# A nanobody against ATP synthase subunit delta

The target is ATP synthase subunit delta from *Bacillus thuringiensis*: MSNGIVAKRYAVALFKIAKEKHVLEMFEEELRLVQNVYEKNGELHSFLTQPNISKEQKKTFLANVFGSVSESILNTLYILIDNKRIDILSDIANEYVVLANEERNVADATVYSTRLLSEEEKLNIAEAFAKRTGKDAIRVKNVVDEDLLGGIKVRIGNRIYDGSLQGKLARIQRELMKNR

The starting nanobody, numbered sequentially rather than by an antibody scheme: QVQLVESGGGLVQPGGSLRLSCAASGRTDLLDNIHAMAWFRQAPGQGLEAVATINLIKGSIYYADSVKGRFTISRDNSKNTLYLQMNSLRAEDTAVYYCAAFVLDRTMDVYWGQGTLVTVSS

Modelled complex:
């Protein structure tokens, strides 16, 4: 099973607990806190991955250092130690953020275009897709793709929308074709 | 920012004792938010090992199995100083010893000292 699939399982489990306890933002902050420490301190990464240091010693160290985070987060770290999977911690945090964004009714969109979009154009796309998808907000990331002949392509999650599939995009696509 | 300064390393014969100190200084708001401190060590050719950790909020203490019963971690809150009393030293205790402070703010920052060399040799 790939690391991405495994990380998503952990993130879903944490997300369900966070929803039940109404602590979505707190778990997100705690996961980012632990992620930051792990990523920025190679010394700690080295310690936690050494096979000659017992799982009990690693867990006791984690309890001492991260004792301020929620029990659910700390228990997840223990399970990662037991399964020798501490290396997917960052992936778990990232997957949790995706789930939390969806719950807040927000989506991220990657907008491919032949030229950089203006802020007004990005706002228009965000508004159109918020209405289309029923989301409260769409956060637009614009990527220039020179292979994209004369069009706009919008990716939200696994769905792709191009200018030929959307009347609302056709207006923006025409503005781009004016070579402005 | 937090500065950590270790002292007390040196050359000692097997069976001897040393006391390491780690003085924390810097911004008062960061010093007040130190929630854990630790001693790590790294012997030549070896990975980094957490030797002892103290949680400053709960008072809980961790020791590596290799040092239990021989080393004692302690703290002087009035001086923001962490100590490691090392008794019954062995050749395998030879390492560079590092002090670390875990500062909880909106993120957790880890501050590291420069290290102090302990050599246990006949």
């Amino acid at each position: 099973m790939s690391n991405g699939i495994v990380a998503k399982r952990y993130a879903v489990a944490l997300f369900k607990i966070a929803k039940e306890k109404h602590v979505l933002e707190m778990f997100e902050e705690e996961l980012r806190l632990v992620q930051n420490v792990y990523e920025k301190n190679g010394e700690l990464h080295s310690f936690l991955t050494q096979p000659n240091i017992s799982k009990e010693q690693k867990k006791t160290f984690l309890a001492n250092v991260f004792g301020s985070v929620s029990e659910s987060i700390l228990n997840t770290l223990y399970i990662l130690i037991d399964n020798k999977r501490i290396d997917i911690l960052s992936d778990i945090a990232n997957e949790y953020v995706v789930l939390a964004n969806e719950e807040r009714n927000v989506a991220d969109a990657t907008v491919y275009s032949t030229r950089l979009l203006s802020e007004e154009e990005k706002l228009n796309i965000a508004e159109a897709f918020a209405k289309r998808t029923g989301k409260d907000a769409i956060r637009v990331k614009n990527v220039v793709d020179e292979d994209l002949l004369g069009g706009i392509k919008v990716r939200i999650g696994n769905r792709i929308y191009d200018g030929s599939l959307q009347g609302k995009l056709a207006r923006i696509q025409r503005e781009l074709m004016k070579n402005r | 920012q937090v500065q950590l300064v270790e002292s007390g390393g040196g050359l000692v014969q097997p069976g001897g004792s040393l006391r390491l100190s780690c003085a924390a200084s810097g911004r008062t708001d960061l010093l007040d938010n130190i929630h854990a401190m630790a001693w790590f060590r790294q012997a030549p050719g070896q990975g980094l090992e957490a030797v002892a950790t103290i949680n400053l909020i709960k008072g809980s203490i961790y020791y590596a199995d290799s040092v239990k019963g021989r080393f004692t971690i302690s703290r002087d809150n009035s001086k923001n100083t962490l100590y490691l009393q090392m008794n019954s030293l062995r050749a395998e205790d030879t390492a560079v010893y590092y002090c670390a402070a875990f500062v909880l703010d909106r993120t957790m920052d880890v501050y590291w000292g420069q290290g102090t060399l302990v050599t246990v040799s006949s």

All structures and binding outcomes here are computational predictions, and none has been measured.

## The CDRs and the target's helical face

The first design carries p.His35Gln in CDR1 and p.Met108Phe in CDR3, and is predicted to be neutral. Phe108 keeps methionine's contacts with target Leu33, Val37 and Phe66, so this hydrophobic patch appears to accept a ring. Gln35 loses histidine's hydrogen bond to the backbone of target Val65. The starting nanobody remains the running best.

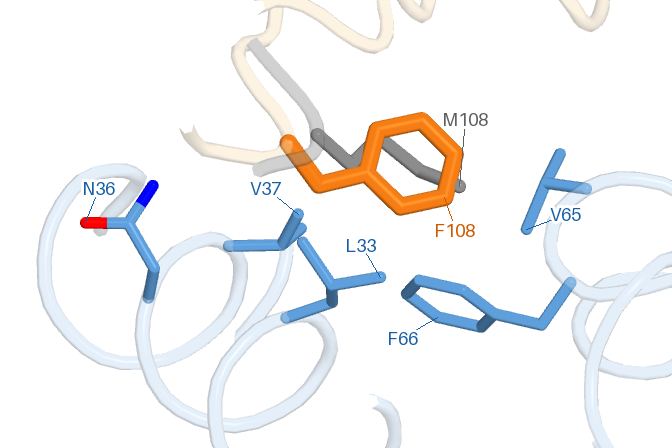
Binder p.Met108Phe beside target Leu33, Val37 and Phe66, with the old side chain gray, the new one orange and target residues blue. Here and below, any dashes link polar atoms that lie close in one sampled model; the description keeps to bonds found in a majority of the models.

With p.Ser60Asn in CDR2 and p.Val110Leu in CDR3, predicted affinity is lower. Binder Ser60 hydrogen-bonds to target Asn64 through its side chain, whereas Asn60 uses its backbone. Leu110 meets target Val37 and Asn41 as valine does, adding bulk without new partners. Binder Phe40 also loses target Leu44. Either mutation could be responsible.

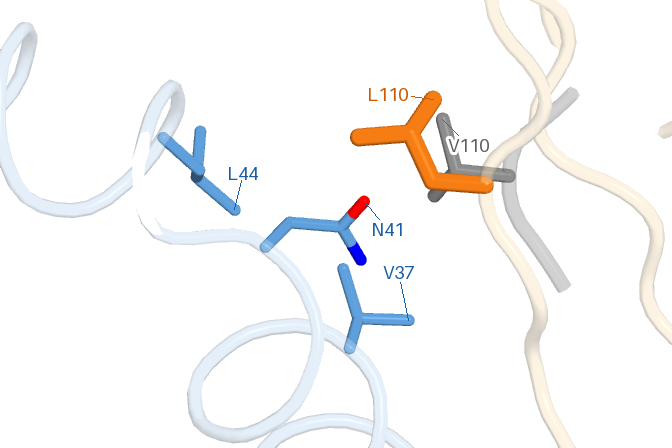
Binder p.Val110Leu with target Val37, Asn41 and Leu44.

Pairing p.Leu104Arg with p.Met108Phe scores level with the running best. Binder Leu104 only grazes the target, while the longer arginine forms a salt bridge with target Glu30 and hydrogen-bonds to Ser68. Losses may offset this: binder His35 and Lys58 give up their bonds to the target backbone, and the backbone at 108 no longer bonds to target Asn36.

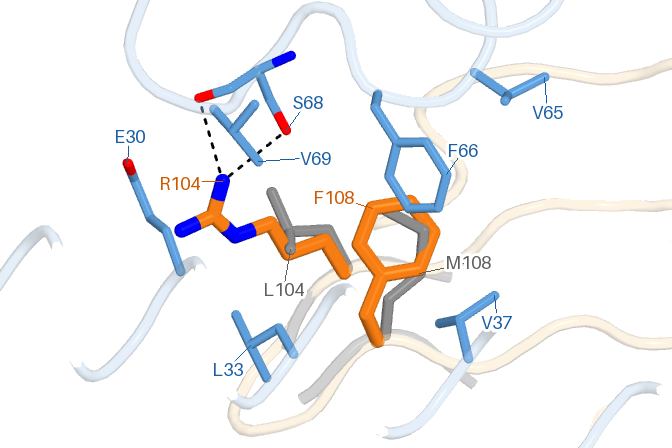
Binder p.Leu104Arg and p.Met108Phe among target Glu30, Leu33, Phe66 and Ser68.

The combination of p.Thr107Leu and p.Met108Ile is expected to hurt. Leu107 rests on target Leu33, which threonine hardly reaches. Ile108 stays on the hydrophobic patch but loses the backbone bond to target Asn36, and binder Phe102 parts from target Leu44. A β-branched residue may sit less easily here than flexible methionine.

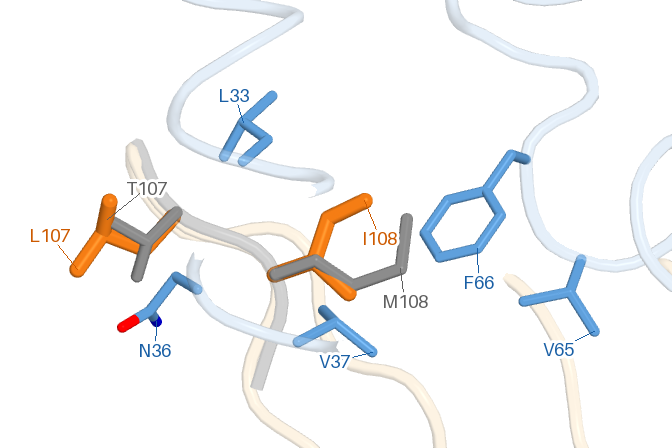
Binder p.Thr107Leu and p.Met108Ile near target Leu33, Asn36, Val37 and Phe66.

A design with p.Lys58Arg and p.Met108Phe scores below the running best. Arg58 keeps lysine's bond to the backbone of target Gly67 and also lies against that residue. Phe108 holds its patch without the bond to target Asn36. Farther off, binder Leu48 loses target Glu43 and Gln50, so the cost may lie partly in the framework.

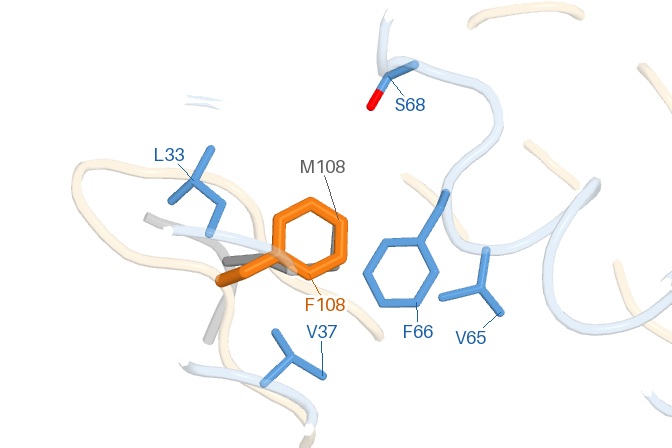
Binder p.Met108Phe with target Leu33, Val37 and Phe66.

## Around target Asn64 and the adjoining loop

With p.Asn55Ser and p.Leu104Arg, predicted affinity is much higher, and this design becomes the running best. Ser55 fits against target Asn64 in place of asparagine's hydrogen bond to that residue's backbone. Arg104 lies along target Leu33 and bonds to Ser68, while binder His35 switches from target Val65 to Ser68. Arginine's aliphatic stem and polar tip plausibly suit this mixed surface. Its earlier pairing was neutral, however, so the smaller residue at 55 may matter too.

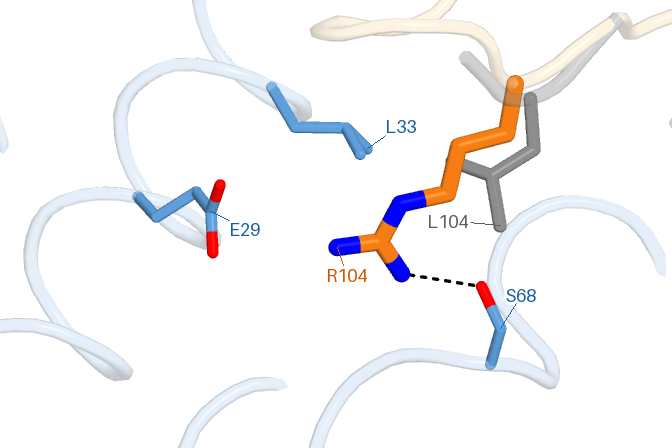
Binder p.Leu104Arg beside target Glu29, Leu33 and Ser68.

Adding p.Ala36Tyr and p.Ile61Tyr is predicted to be strongly deleterious. In the running best, binder Ala36 sits against target Val65, and Ile61 just brushes target Asn64. The mutant cannot be placed reliably on the target, so its contacts are unknown. Crowding by a tyrosine in alanine's small space is a reasonable guess.

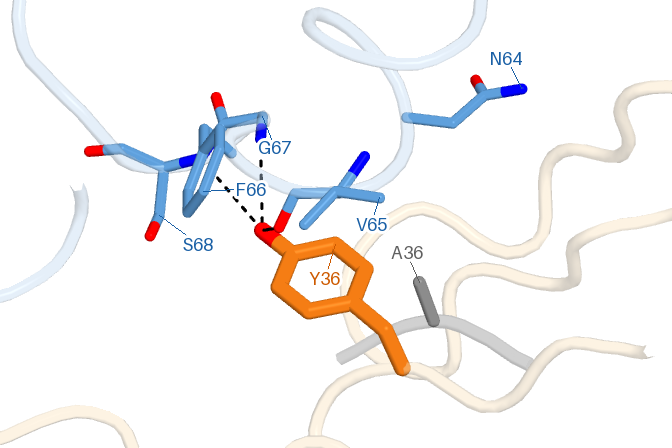
Binder p.Ala36Tyr with target Asn64, Val65 and Phe66.

The design carrying p.Ser55Leu and p.Ile61Ser scores far below the running best. Both original residues border target Asn64, Ser55 closely and Ile61 marginally. No trustworthy complex emerges to explain the result, though leucine may be too large for the space serine occupies.

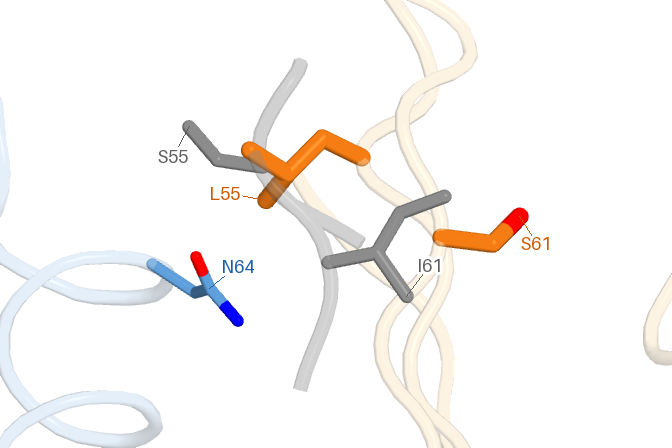
Binder p.Ser55Leu and p.Ile61Ser around target Asn64.

With p.Arg104Tyr and p.Thr107Ser, the nanobody is expected to be a weaker binder. Tyr104 preserves arginine's contacts with target Leu33 and Ser68 and adds a bond to the backbone of Val65. Binder position 107 stays peripheral. Binder His35 trades target Ser68 for nearby backbone, and Asp65 loses target Gln57, but the contacts do not clearly explain the decline.

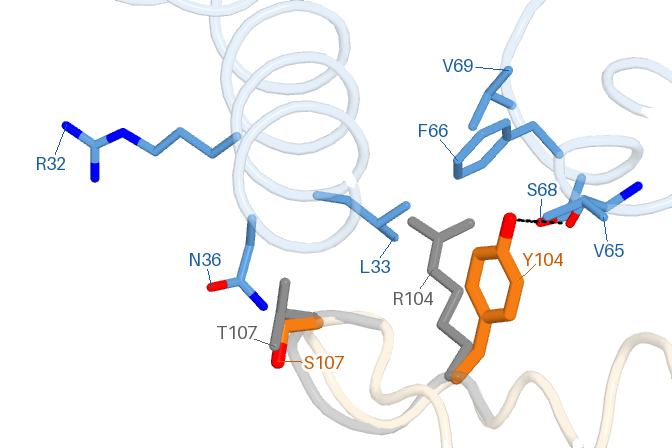
Binder p.Arg104Tyr and p.Thr107Ser near target Leu33, Asn36, Val65 and Ser68.

Together, p.His35Gln and p.Ser60Thr are predicted to be beneficial, and both enter the running best. Each keeps its predecessor's hydrogen bond, Gln35 to target Ser68 and Thr60 to target Asn64. What is new is that binder Ile57 settles onto target Gly67 and Ser68, suggesting that CDR2 seats better. Gln35 had no steady partner in the first design, so its role seems to depend on its neighbours.

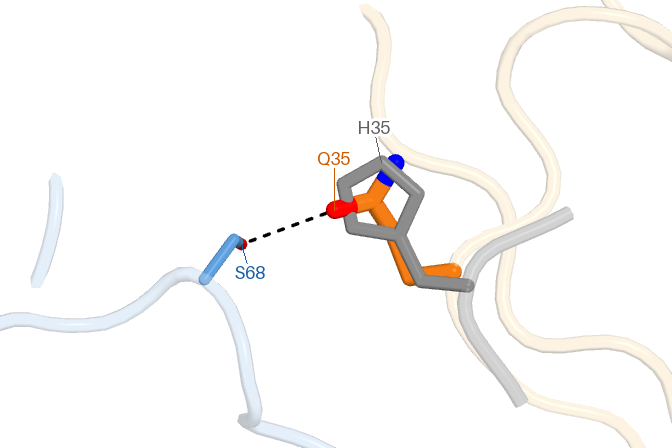
Binder p.His35Gln beside target Ser68.

## CDR3 and the edge of CDR2

Introducing p.Arg104His and p.Met108Arg makes predicted affinity far lower. The residues replaced both lie on target Leu33, and Met108 also covers target Val37 and Phe66. The mutant has no dependable docked structure, but putting a charge on that nonpolar patch is a likely cost. The shorter histidine could contribute as well.

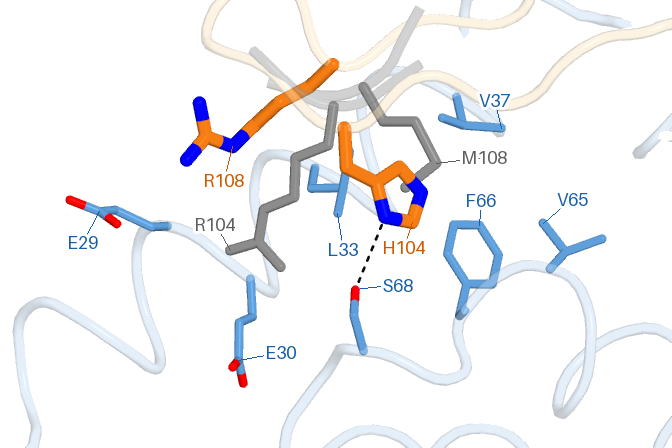
Binder p.Arg104His and p.Met108Arg among target Leu33, Val37, Phe66 and Ser68.

The pair p.Ile61Thr and p.Thr107Asp is predicted to be neutral and is not carried forward. Before and after, binder position 61 only skims target Asn64, and 107 skims target Leu33 and Asn36. Such marginal sites presumably leave polar groups in water. Binder Asp109 loses its bond to target Asn36 with no evident net penalty.

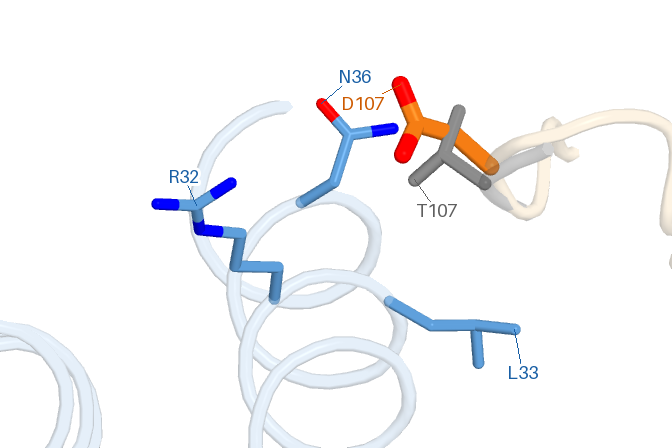
Binder p.Thr107Asp near target Arg32, Leu33 and Asn36.

A design with p.Ile57Gln and p.Phe102Ile is expected to be a much weaker binder. Phe102 spans target Leu44 and Val65, whereas isoleucine reaches only Val65. Gln57 keeps target Ser68 but leaves Gly67. Binder Phe40 also loses target Leu44, and Ala36 loses target Val65, which suggests that the hydrophobic centre loosens.

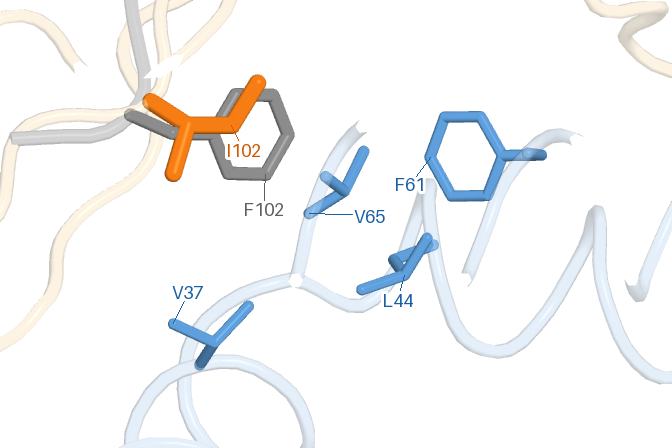
Binder p.Phe102Ile with target Val37, Leu44, Phe61 and Val65.

The reversion p.Ser55Asn, combined with p.Lys58Arg, scores below the running best. Both residues add hydrogen bonding to existing packing, Asn55 with target Asn64 and Arg58 with the backbone of target Gly67. Meanwhile binder Gln35, Ala36 and Ile57 lose target Ser68, Val65 and Gly67, respectively. The added bonds may come at the expense of the surrounding fit.

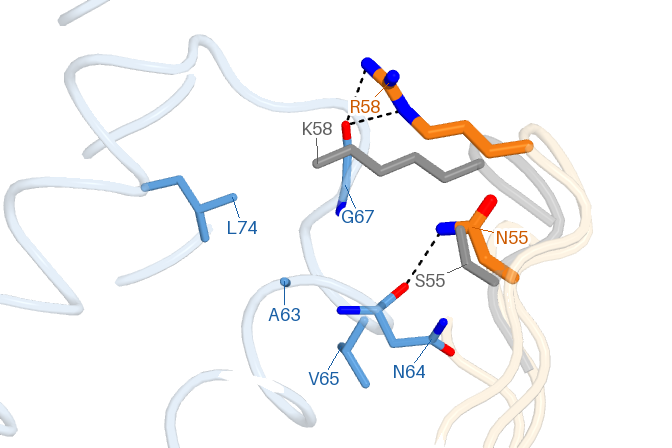
Binder p.Ser55Asn and p.Lys58Arg beside target Asn64, Val65 and Gly67.

When p.Lys58Arg comes with p.Ile61Thr instead, predicted affinity is about unchanged, and the running best stands. Arg58 again bonds to target Gly67, and Thr61 remains marginal. Binder Ser55 gains a bond to the backbone of target Asn64 as Gln35 loses its bond to target Ser68. By comparison, Asn55 looks like the likelier liability in the preceding design.

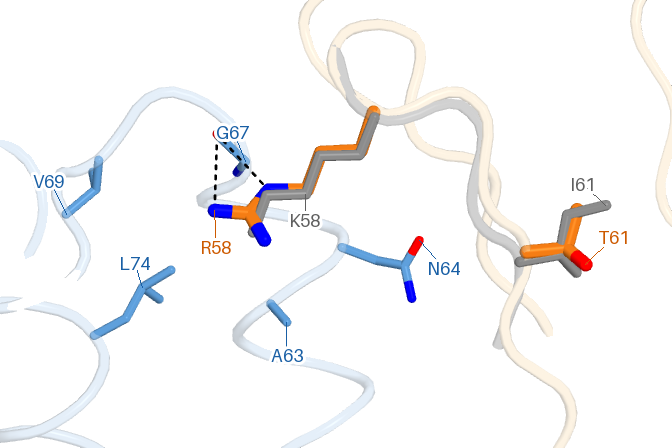
Binder p.Lys58Arg and p.Ile61Thr near target Ala63, Asn64 and Gly67.

## The hydrophobic centre and its rim

The mutations p.Phe102Leu and p.Asp109Gln are expected to hurt considerably. Leu102 touches target Val65 and Phe66 but, like isoleucine, misses Leu44. Gln109 gives up aspartate's bond to target Asn36. That bond also disappeared in a neutral design, so the missing aromatic ring is the more probable cause.

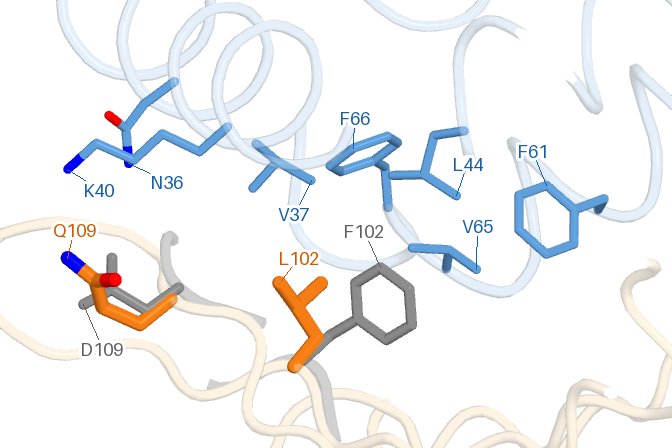
Binder p.Phe102Leu and p.Asp109Gln among target Asn36, Lys40, Leu44 and Val65.

With p.Tyr62Ser and p.Thr107Ile, the design scores slightly above the running best and replaces it. Binder Tyr62 lies across target Gln57, Thr60 and Phe61. Serine retains only target Thr60 of these, but hydrogen-bonds to Asn64. Ile107 makes firmer contact with target Asn36 than threonine does. In the framework, Glu49 gains target Ile53 and Asp65 bonds to target Ser54, perhaps because removing the ring allows a closer approach. The small gain cannot be assigned to either mutation alone.

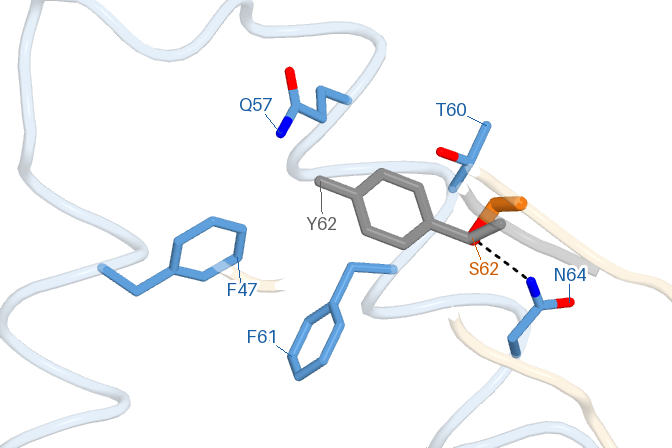
Binder p.Tyr62Ser with target Gln57, Thr60, Phe61 and Asn64.

Combining p.Ser55Asn with p.Phe102Val is predicted to be strongly deleterious. Asn55 makes the same kinds of contact with target Asn64 as serine. Phe102 by now touches target Leu44, Phe61 and Val65, and valine keeps only Val65. Binder Ala36 and Phe40 again lose target Val65 and Leu44, consistent with the ring supporting the packing around it.

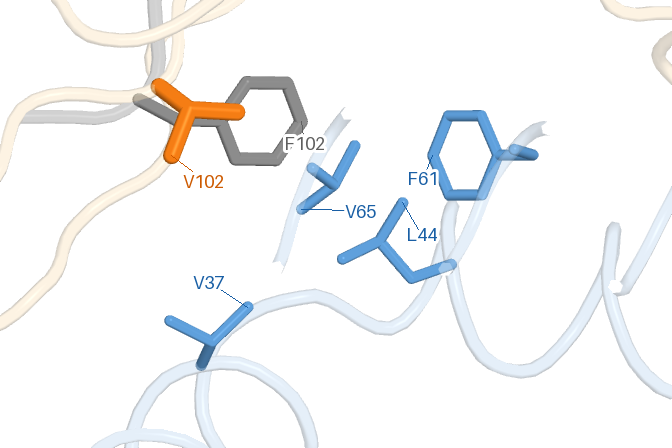
Binder p.Phe102Val among target Val37, Leu44, Phe61 and Val65.

For p.Gln35Leu with p.Ile57His, predicted affinity is lower. Leucine's side chain cannot make glutamine's hydrogen bond to target Ser68, and His57 finds no lasting contact where isoleucine covers target Gly67 and Ser68. Binder Arg104 also loses target Ser68. Its new salt bridge with target Glu29 apparently does not make up for the losses along this loop.

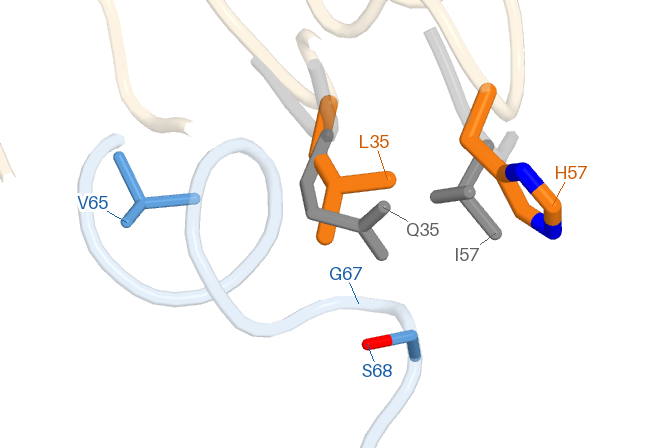
Binder p.Gln35Leu and p.Ile57His near target Val65, Gly67 and Ser68.

## The interface as a whole

The best design overall carries p.His35Gln, p.Asn55Ser, p.Ser60Thr, p.Tyr62Ser, p.Leu104Arg and p.Thr107Ile. Its modelled interface is confident, and its predicted affinity is far higher than the starting nanobody's.

Its sequence is: QVQLVESGGGLVQPGGSLRLSCAASGRTDLLDNIQAMAWFRQAPGQGLEAVATISLIKGTISYADSVKGRFTISRDNSKNTLYLQMNSLRAEDTAVYYCAAFVRDRIMDVYWGQGTLVTVSS

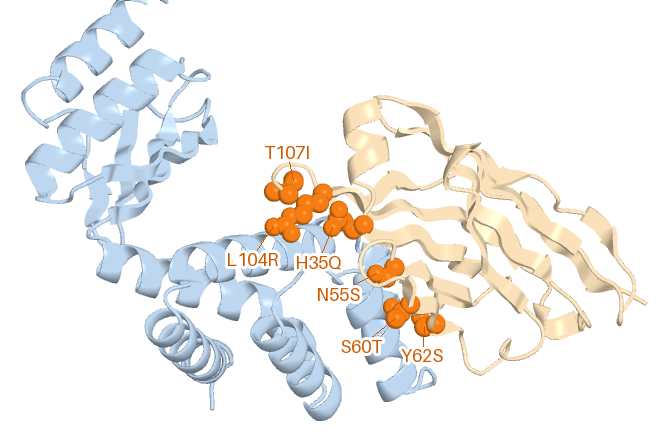
The final complex, with the target pale blue, the binder pale orange and side chains that differ from the start as orange spheres.

Since mutations come in pairs, preferences at single positions are inferences. The predictions favor a hydrophobic centre, with binder Phe102 on target Leu44, Phe61 and Val65, and binder Met108 on target Leu33, Val37 and Phe66. Phenylalanine is sometimes tolerated at 108. The binder's framework residues Phe40, Leu48, Ala50 and Trp112 extend this surface, though none is varied.

Around target Asn64, the predictions favor small hydroxyl side chains: binder Ser55, Thr60 and, more tentatively, Ser62. At the target's Gly67–Ser68 loop, they favor nonpolar packing from binder Ile57 and hydrogen bonds from Gln35 and Arg104. Peripheral binder position 107 appears to accept either isoleucine or aspartate.

They disfavor a smaller aliphatic residue at binder position 102 and anything larger than serine at 55. With less certainty, they also disfavor bulk at 36, a positive charge at 108 and polar replacements at 57. Extra hydrogen bonds or salt bridges at the rim are not expected to help when the neighbouring packing is lost.